# Minibinder variants against co-chaperonin GroES

The target was the co-chaperonin GroES, from a family of proteins that assist chaperonins in protein folding. The site combined an N-terminal loop, the helix after it and a second helical stretch near the C-terminus.

Target sequence: MNYSMTFISPLVAEKFNQELPGCPTENRVLILSPKEVNQTKSGLIIPEQVKEGVPRKGVVVKSGEITEEYKTYRELVAVGRIVTYGLYAGKELEFETDKLSPALKQLLEKNVLTVLSMNEVVYSEPNN

Starting minibinder, 82 residues: GPEDVLKAIDEVEKNNGITKKNILKIVFDLLEEAKEKGPKARGAFNELMRIIDALVLNDDVPKKELEKKMKKARKILKKLQQ

In silico complex, binder last:
């Protein structure tokens, strides 16, 4: 288990599911991932080349309708699971956050929401 | 670093008030310190994540419970400084 990455718990993921408006379209998933850090606390800039070789990970907060063709994804992209996806997969979304509870707004200061097709998820693991 | 987090804790306890927002900010800074310490800080990291869950899942956290979480955050900082 890689404890050096900060992932929200499944219970917090469910709170995001309840409070965020809207829903992904068919066979898509909304993922909360830590924002990329481009410099250290000492001010050193992390080269983009180092970041480009690393797949992204995040926690599923919403899933769209899962068609019969994609039924095997149902357990893999359940809300709260940690998923890994390709470096360039998905699109980052910005929401109006005025209606979110203050704690969730604060989490979005260090995390981003990304929508992607479920077939762009390359690995799924439990979030204990 | 750890000295900056200690100053932030002291300021919240003296001046800025013990609020959910202020505690969450401190806990996120402590998570970064725990990440820099690596595997030996696994216990501290897990304790910090439990604090985040408690504060996020409850919209109305009593002041007394916030004070308990702040005391726990200070203990975790002391562990990270060792």
């Amino acid at each position: 288990m890689n404890y050096s990455m900060t992932f929200i718990s499944p219970l917090v993921a469910e709170k995001f599911n309840q409070e965020l408006p809207g829903c992904p379209t068919e066979n898509r998933v909304l993922i909360l991932s830590p924002k990329e850090v481009n410099q250290t606390k000492s001010g050193l800039i992390i080269p983009e080349q180092v970041k480009e070789g690393v797949p992204r990970k995040g926690v599923v907060v919403k899933s769209g309708e899962i068609t019969e063709e994609y039924k095997t994804y149902r357990e893999l992209v359940a809300v709260g699971r940690i998923v890994t996806y390709g470096l360039y997969a998905g699109k980052e979304l910005e929401f109006e956050t005025d209606k979110l509870s203050p704690a969730l707004k604060q989490l979005l200061e260090k995390n981003v929401l990304t929508v992607l097709s479920m077939n762009e998820v390359v690995y799924s693991e439990p979030n204990n | 670093g750890p000295e900056d987090v200690l100053k932030a804790i002291d300021e919240v306890e003296k001046n800025n008030g013990i609020t959910k927002k202020n505690i969450l900010k401190i806990v996120f800074d402590l998570l970064e310190e725990a990440k820099e310490k690596g595997p030996k800080a696994r216990g501290a990291f897990n304790e910090l994540m439990r604090i985040i869950d408690a504060l996020v899942l409850n919209d109305d956290v009593p002041k007394k419970e916030l004070e308990k979480k702040m005391k726990k955050a200070r203990k975790i900082l002391k562990k990270l400084q060792q």

All structures and all gains, losses and ties described here were computed rather than measured. Each step edited the best design so far, called the reference, and was compared with it.

Step 1. Given F28Q, in its second helix, the binder was expected to bind worse. Neither version had a reliable pose on the target, so contacts could not explain the cost of removing the aromatic ring. The start remained the reference.

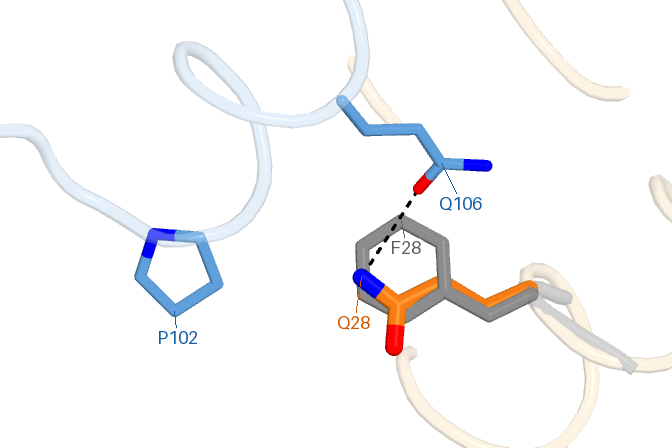
F28Q near target P102 and Q106, with the old binder laid onto the new pose, the old side chain gray, the new one orange and target residues blue. Here and below, any dashes link polar atoms that lie close in one sampled model; only those that persist from model to model count as bonds in the text.

Step 2. Following K25D, predicted binding was greatly enhanced. The binder now took a defined pose, with D25 in helix 2 hydrogen bonding to target Q106, despite lying near the similarly charged target E109. The new bond, and perhaps the removal of a positive charge facing a lysine-bearing site, may have outweighed that repulsion. K25D was carried forward.

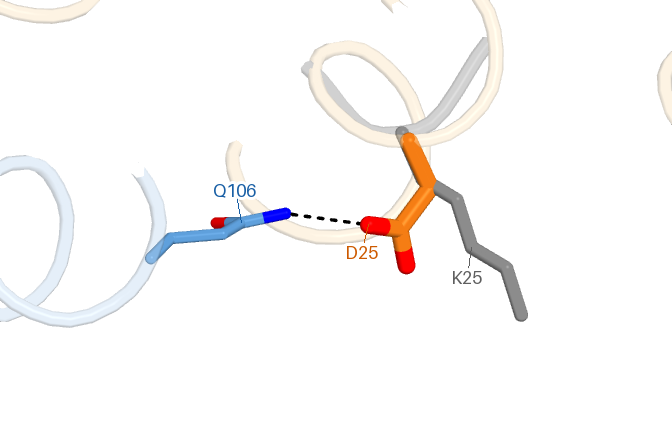
K25D with target Q106.

Step 3. When F28P was modeled, the complex was strongly destabilized. Binder F28 had rested against target Q106, L107 and K110, and with proline no dependable pose remained. Proline removed the ring and, lacking a backbone amide hydrogen, probably disturbed helix 2 as well. The edit was dropped.

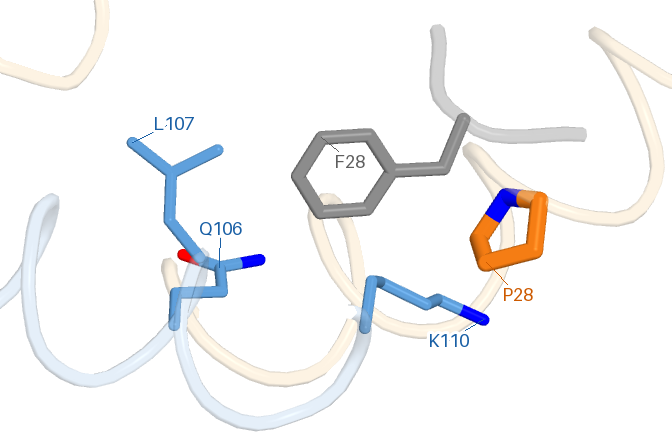
F28P laid onto the earlier pose, with target Q106, L107 and K110.

Step 4. The model indicated that F28D greatly weakened the interface. The binder again could not be placed reliably. A short, charged side chain was presumably a poor substitute for a ring covering target L107 and the aliphatic part of target K110. F28 stayed.

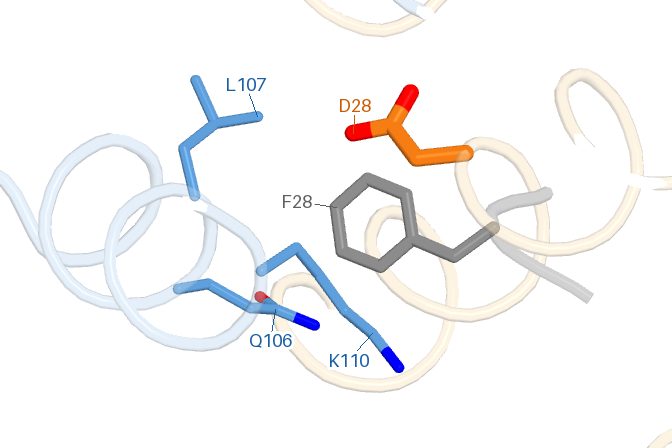
F28D laid onto the earlier pose, with target Q106, L107 and K110.

Step 5. With I52Q, the binder was predicted to bind better. The isoleucine, in helix 3, had made no consistent target contact, whereas glutamine hydrogen bonded to the backbone of target F7. Loops often leave backbone groups free for such an amide. Binder L31, E32 and K35 also gained contact with F7, while binder M49 left target T6. This variant became the reference.

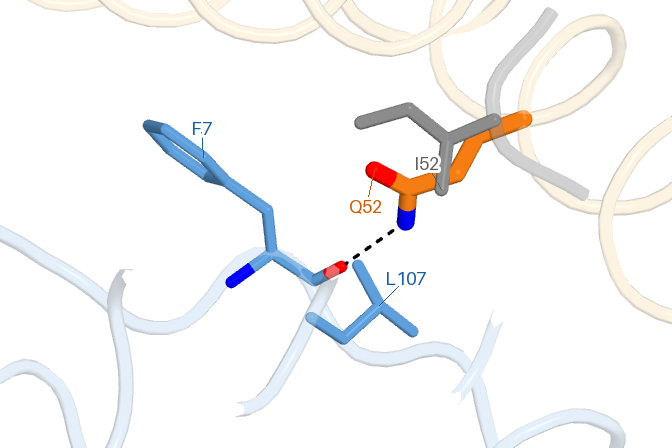
I52Q with target F7 and L107.

Step 6. Following K21N, computed binding was reduced. In helix 2, asparagine preserved the lysine's packing and backbone hydrogen bond with target Q106 and added another hydrogen bond to it. The contacts therefore did not explain the decline. K21 was retained.

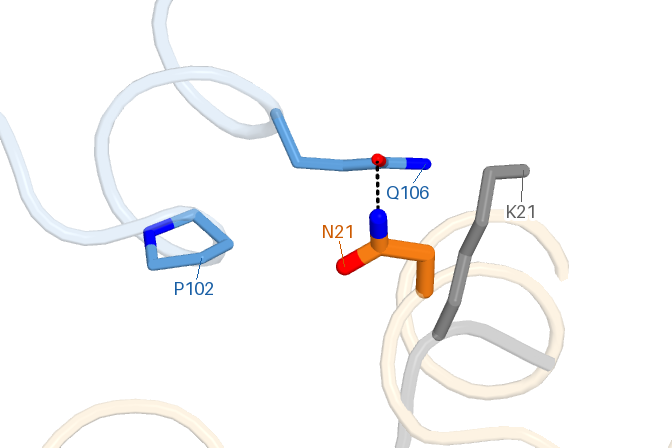
K21N with target P102 and Q106.

Step 7. When L31Y was modeled, the complex was essentially unaffected. Like leucine, tyrosine at this helix 2 position lay against target F7, and it added a hydrogen bond to the backbone of target M5. However, binder E32 and K35 lost contact with F7, and binder M49 with target I8, possibly cancelling the gain. The reference stood.

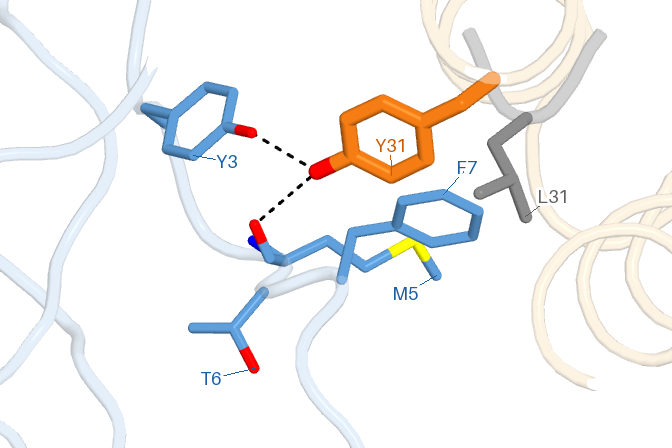
L31Y with target Y3, M5, T6 and F7.

Step 8. According to the model, D25L+K35V weakened the interface. Binder L25 only grazed target Q106 and K110 and could not supply aspartate's hydrogen bond, while V35, farther along helix 2, kept lysine's contacts with target M5 and F7. The salt bridge from binder D59 to target K15 also disappeared. Lost polar contacts were a plausible cause, but neither edit was tested alone. Both were dropped.

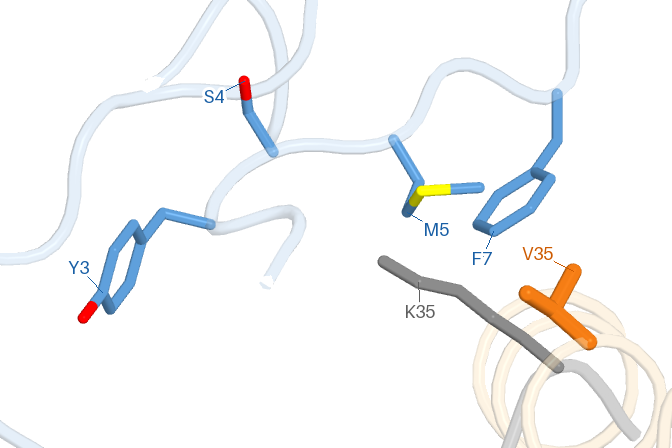
K35V with target Y3, S4, M5 and F7.

Step 9. Given L24Y+D25T, the binder was expected to bind far worse. Binder L24 had sat against target A103 and Q106, whereas tyrosine met Q106 and L107. Binder T25 still hydrogen bonded to Q106 but carried no charge. Either the extra bulk or the lost charge in helix 2 could have been responsible. Neither edit was kept.

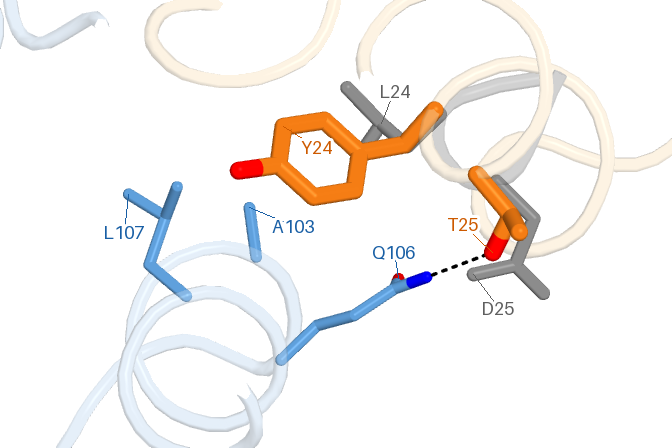
L24Y+D25T with target A103, Q106 and L107.

Step 10. Following L31I+V56N, predicted binding fell sharply and the pose became uncertain. Binder L31 had touched target F7, and V56 in helix 3 had nestled among target V12, A103 and L107. A polar amide probably suited that nonpolar patch badly, although the isoleucine may have contributed. The pair was discarded.

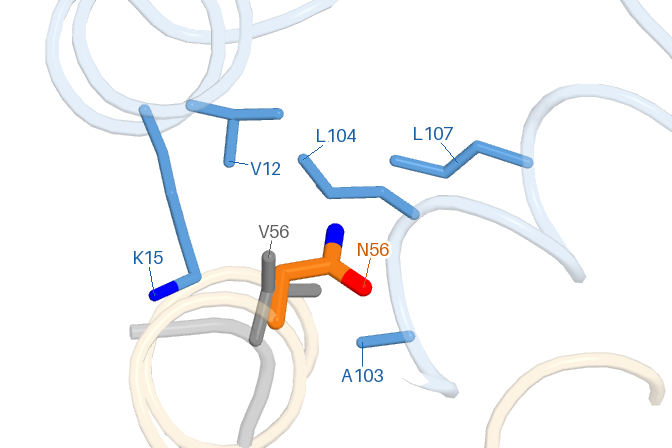
V56N with target V12, K15, A103, L104 and L107.

Step 11. When K35F was modeled, the complex was about as stable as before. Phenylalanine kept lysine's contact with target F7 but not with M5. Binder Q52 gained contact with target I8 and binder D25 moved clear of target E109, while binder F28 and E32 lost target K110 and F7, respectively. The ring brought no evident net benefit and was not adopted.

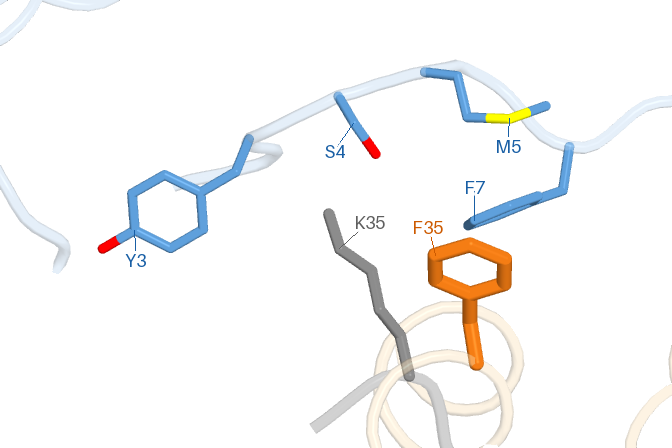
K35F with target Y3, S4, M5 and F7.

Step 12. The model suggested that L31V left interface strength about the same. The smaller valine still reached target F7. Binder K21 formed a salt bridge with target E109, and binder D25 was no longer near that acid, but binder F28 and E32 lost the same contacts as in step 11. Position 31 appeared tolerant of size, and the reference was unchanged.

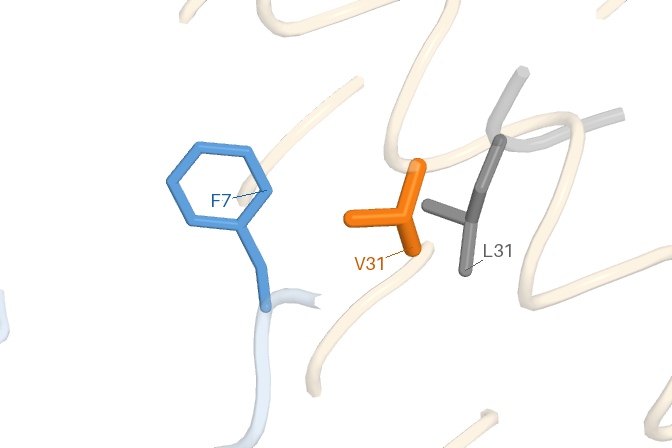
L31V with target F7.

Step 13. With L55F, the binder was predicted to bind much worse. Both side chains merely brushed target A103, yet binder V56 lost target L107, binder L57 lost target V12, and binder D59 lost its salt bridge to target K15. The larger ring may have displaced this end of helix 3. L55 stayed.

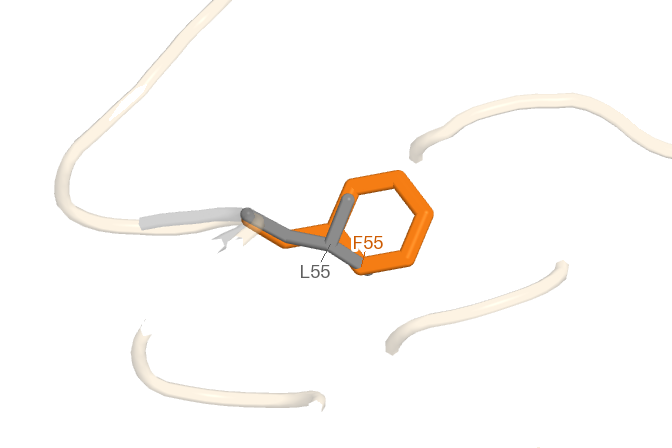
L55F, with no target residue close enough to be drawn.

Step 14. Following D59N, computed binding was largely unaltered. The aspartate, in a binder loop, had formed a salt bridge with target K15, while neutral asparagine only skimmed target K15 and S101. The bridge apparently contributed little, so its loss alone was unlikely to explain steps 8 and 13. The edit was not carried forward.

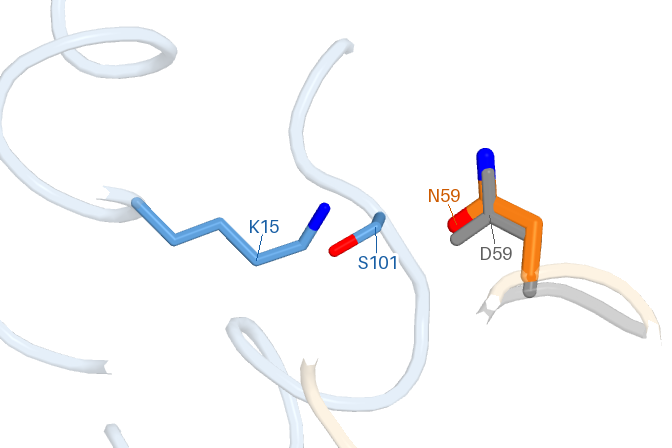
D59N with target K15 and S101.

Step 15. When L24D+K35N was modeled, the complex was severely destabilized and had no trustworthy pose. Binder L24 had contacted target A103 and Q106, and binder K35 target M5 and F7. Placing a charge against the nonpolar A103 was a likely penalty, but the two edits could not be separated. Both were dropped.

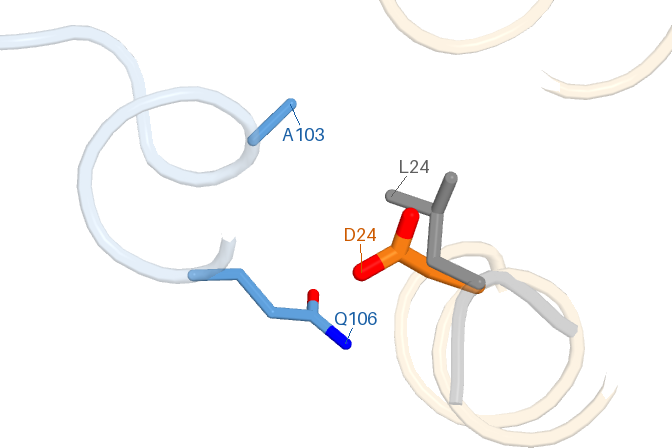
L24D laid onto the earlier pose, with target A103 and Q106.

Step 16. The model indicated that F28W+K35D strengthened the interface. In the reference, binder F28 touched target F7 and K110, and the broader tryptophan reached target L107 too. Binder D35 kept lysine's contacts with target M5 and F7, added Y3 and S4, and hydrogen bonded to the backbone of S4 and M5, as a carboxylate facing free amides can. Binder E32 also gained packing and a hydrogen bond with target Y3. Neither edit could be credited alone, and both entered the reference.

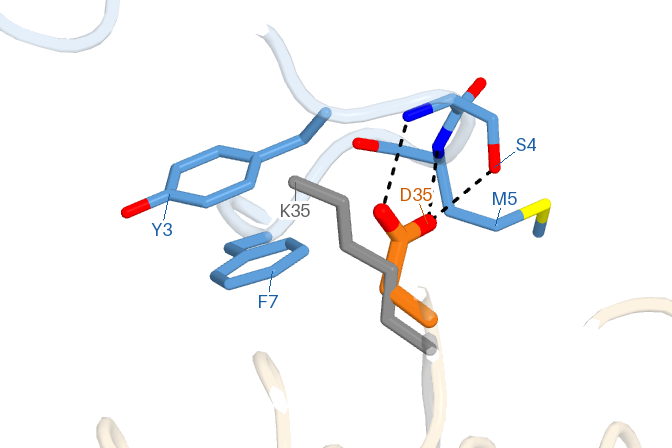
K35D with target Y3, S4, M5 and F7.

Step 17. Given Q52M+D53N, the binder was expected to bind far worse, and its placement became unreliable. Binder Q52 had hydrogen bonded to the backbone of target F7, and binder D53 to target S9. Methionine lacked the amide and asparagine the charge, so helix 3 may have lost its hold on the loop through either edit or both. The pair was discarded.

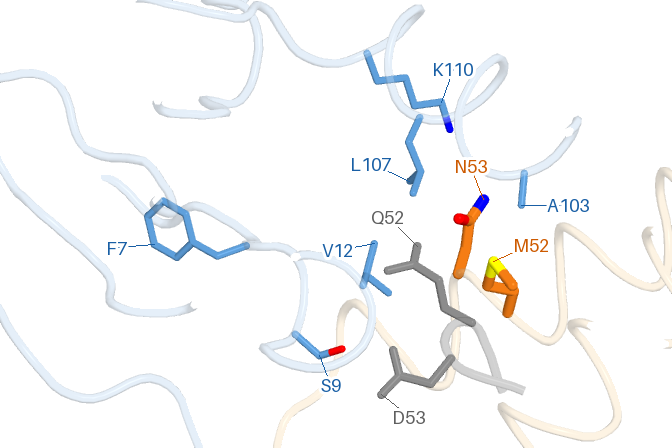
Q52M+D53N with target F7, S9, V12, A103, L107 and K110.

The best design overall was that of step 16, carrying K25D+F28W+K35D+I52Q. It had a confidently modeled interface and was predicted to bind far better than the start.

Final sequence: GPEDVLKAIDEVEKNNGITKKNILDIVWDLLEEADEKGPKARGAFNELMRIQDALVLNDDVPKKELEKKMKKARKILKKLQQ

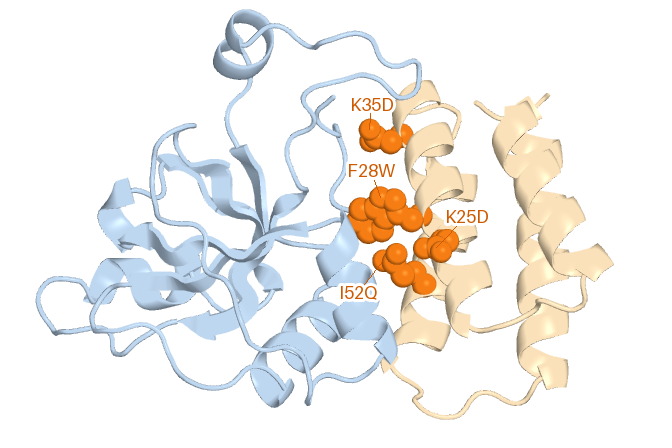
The whole final complex, with the target pale blue, the binder pale orange and side chains that differ from the start as orange spheres.

Against this target, the predictions favored a nonpolar face built from binder helices 2 and 3. It included a large aromatic at position 28 spanning target F7, L107 and K110, leucine at 24 against target A103, and compact V56 among target V12, A103 and L107. Binder F45 and M49 covered the target's N-terminal loop and binder L57 the adjoining helix, although these three were never varied.

Around that face, the predictions favored hydrogen-bonding side chains: binder D25 for target Q106, binder Q52 and D35 for the loop backbone, and binder D53 for target S9. Lysine was preferred to asparagine at binder position 21, while positions 31 and 59 tolerated the single edits tried. The computed results argued against glutamine, aspartate or proline at 28, lysine at 25 and a bulky ring at 55. Less certainly, because the edits came in pairs, they also disfavored tyrosine or aspartate at 24, a polar residue at 56, and giving up binder Q52 and D53.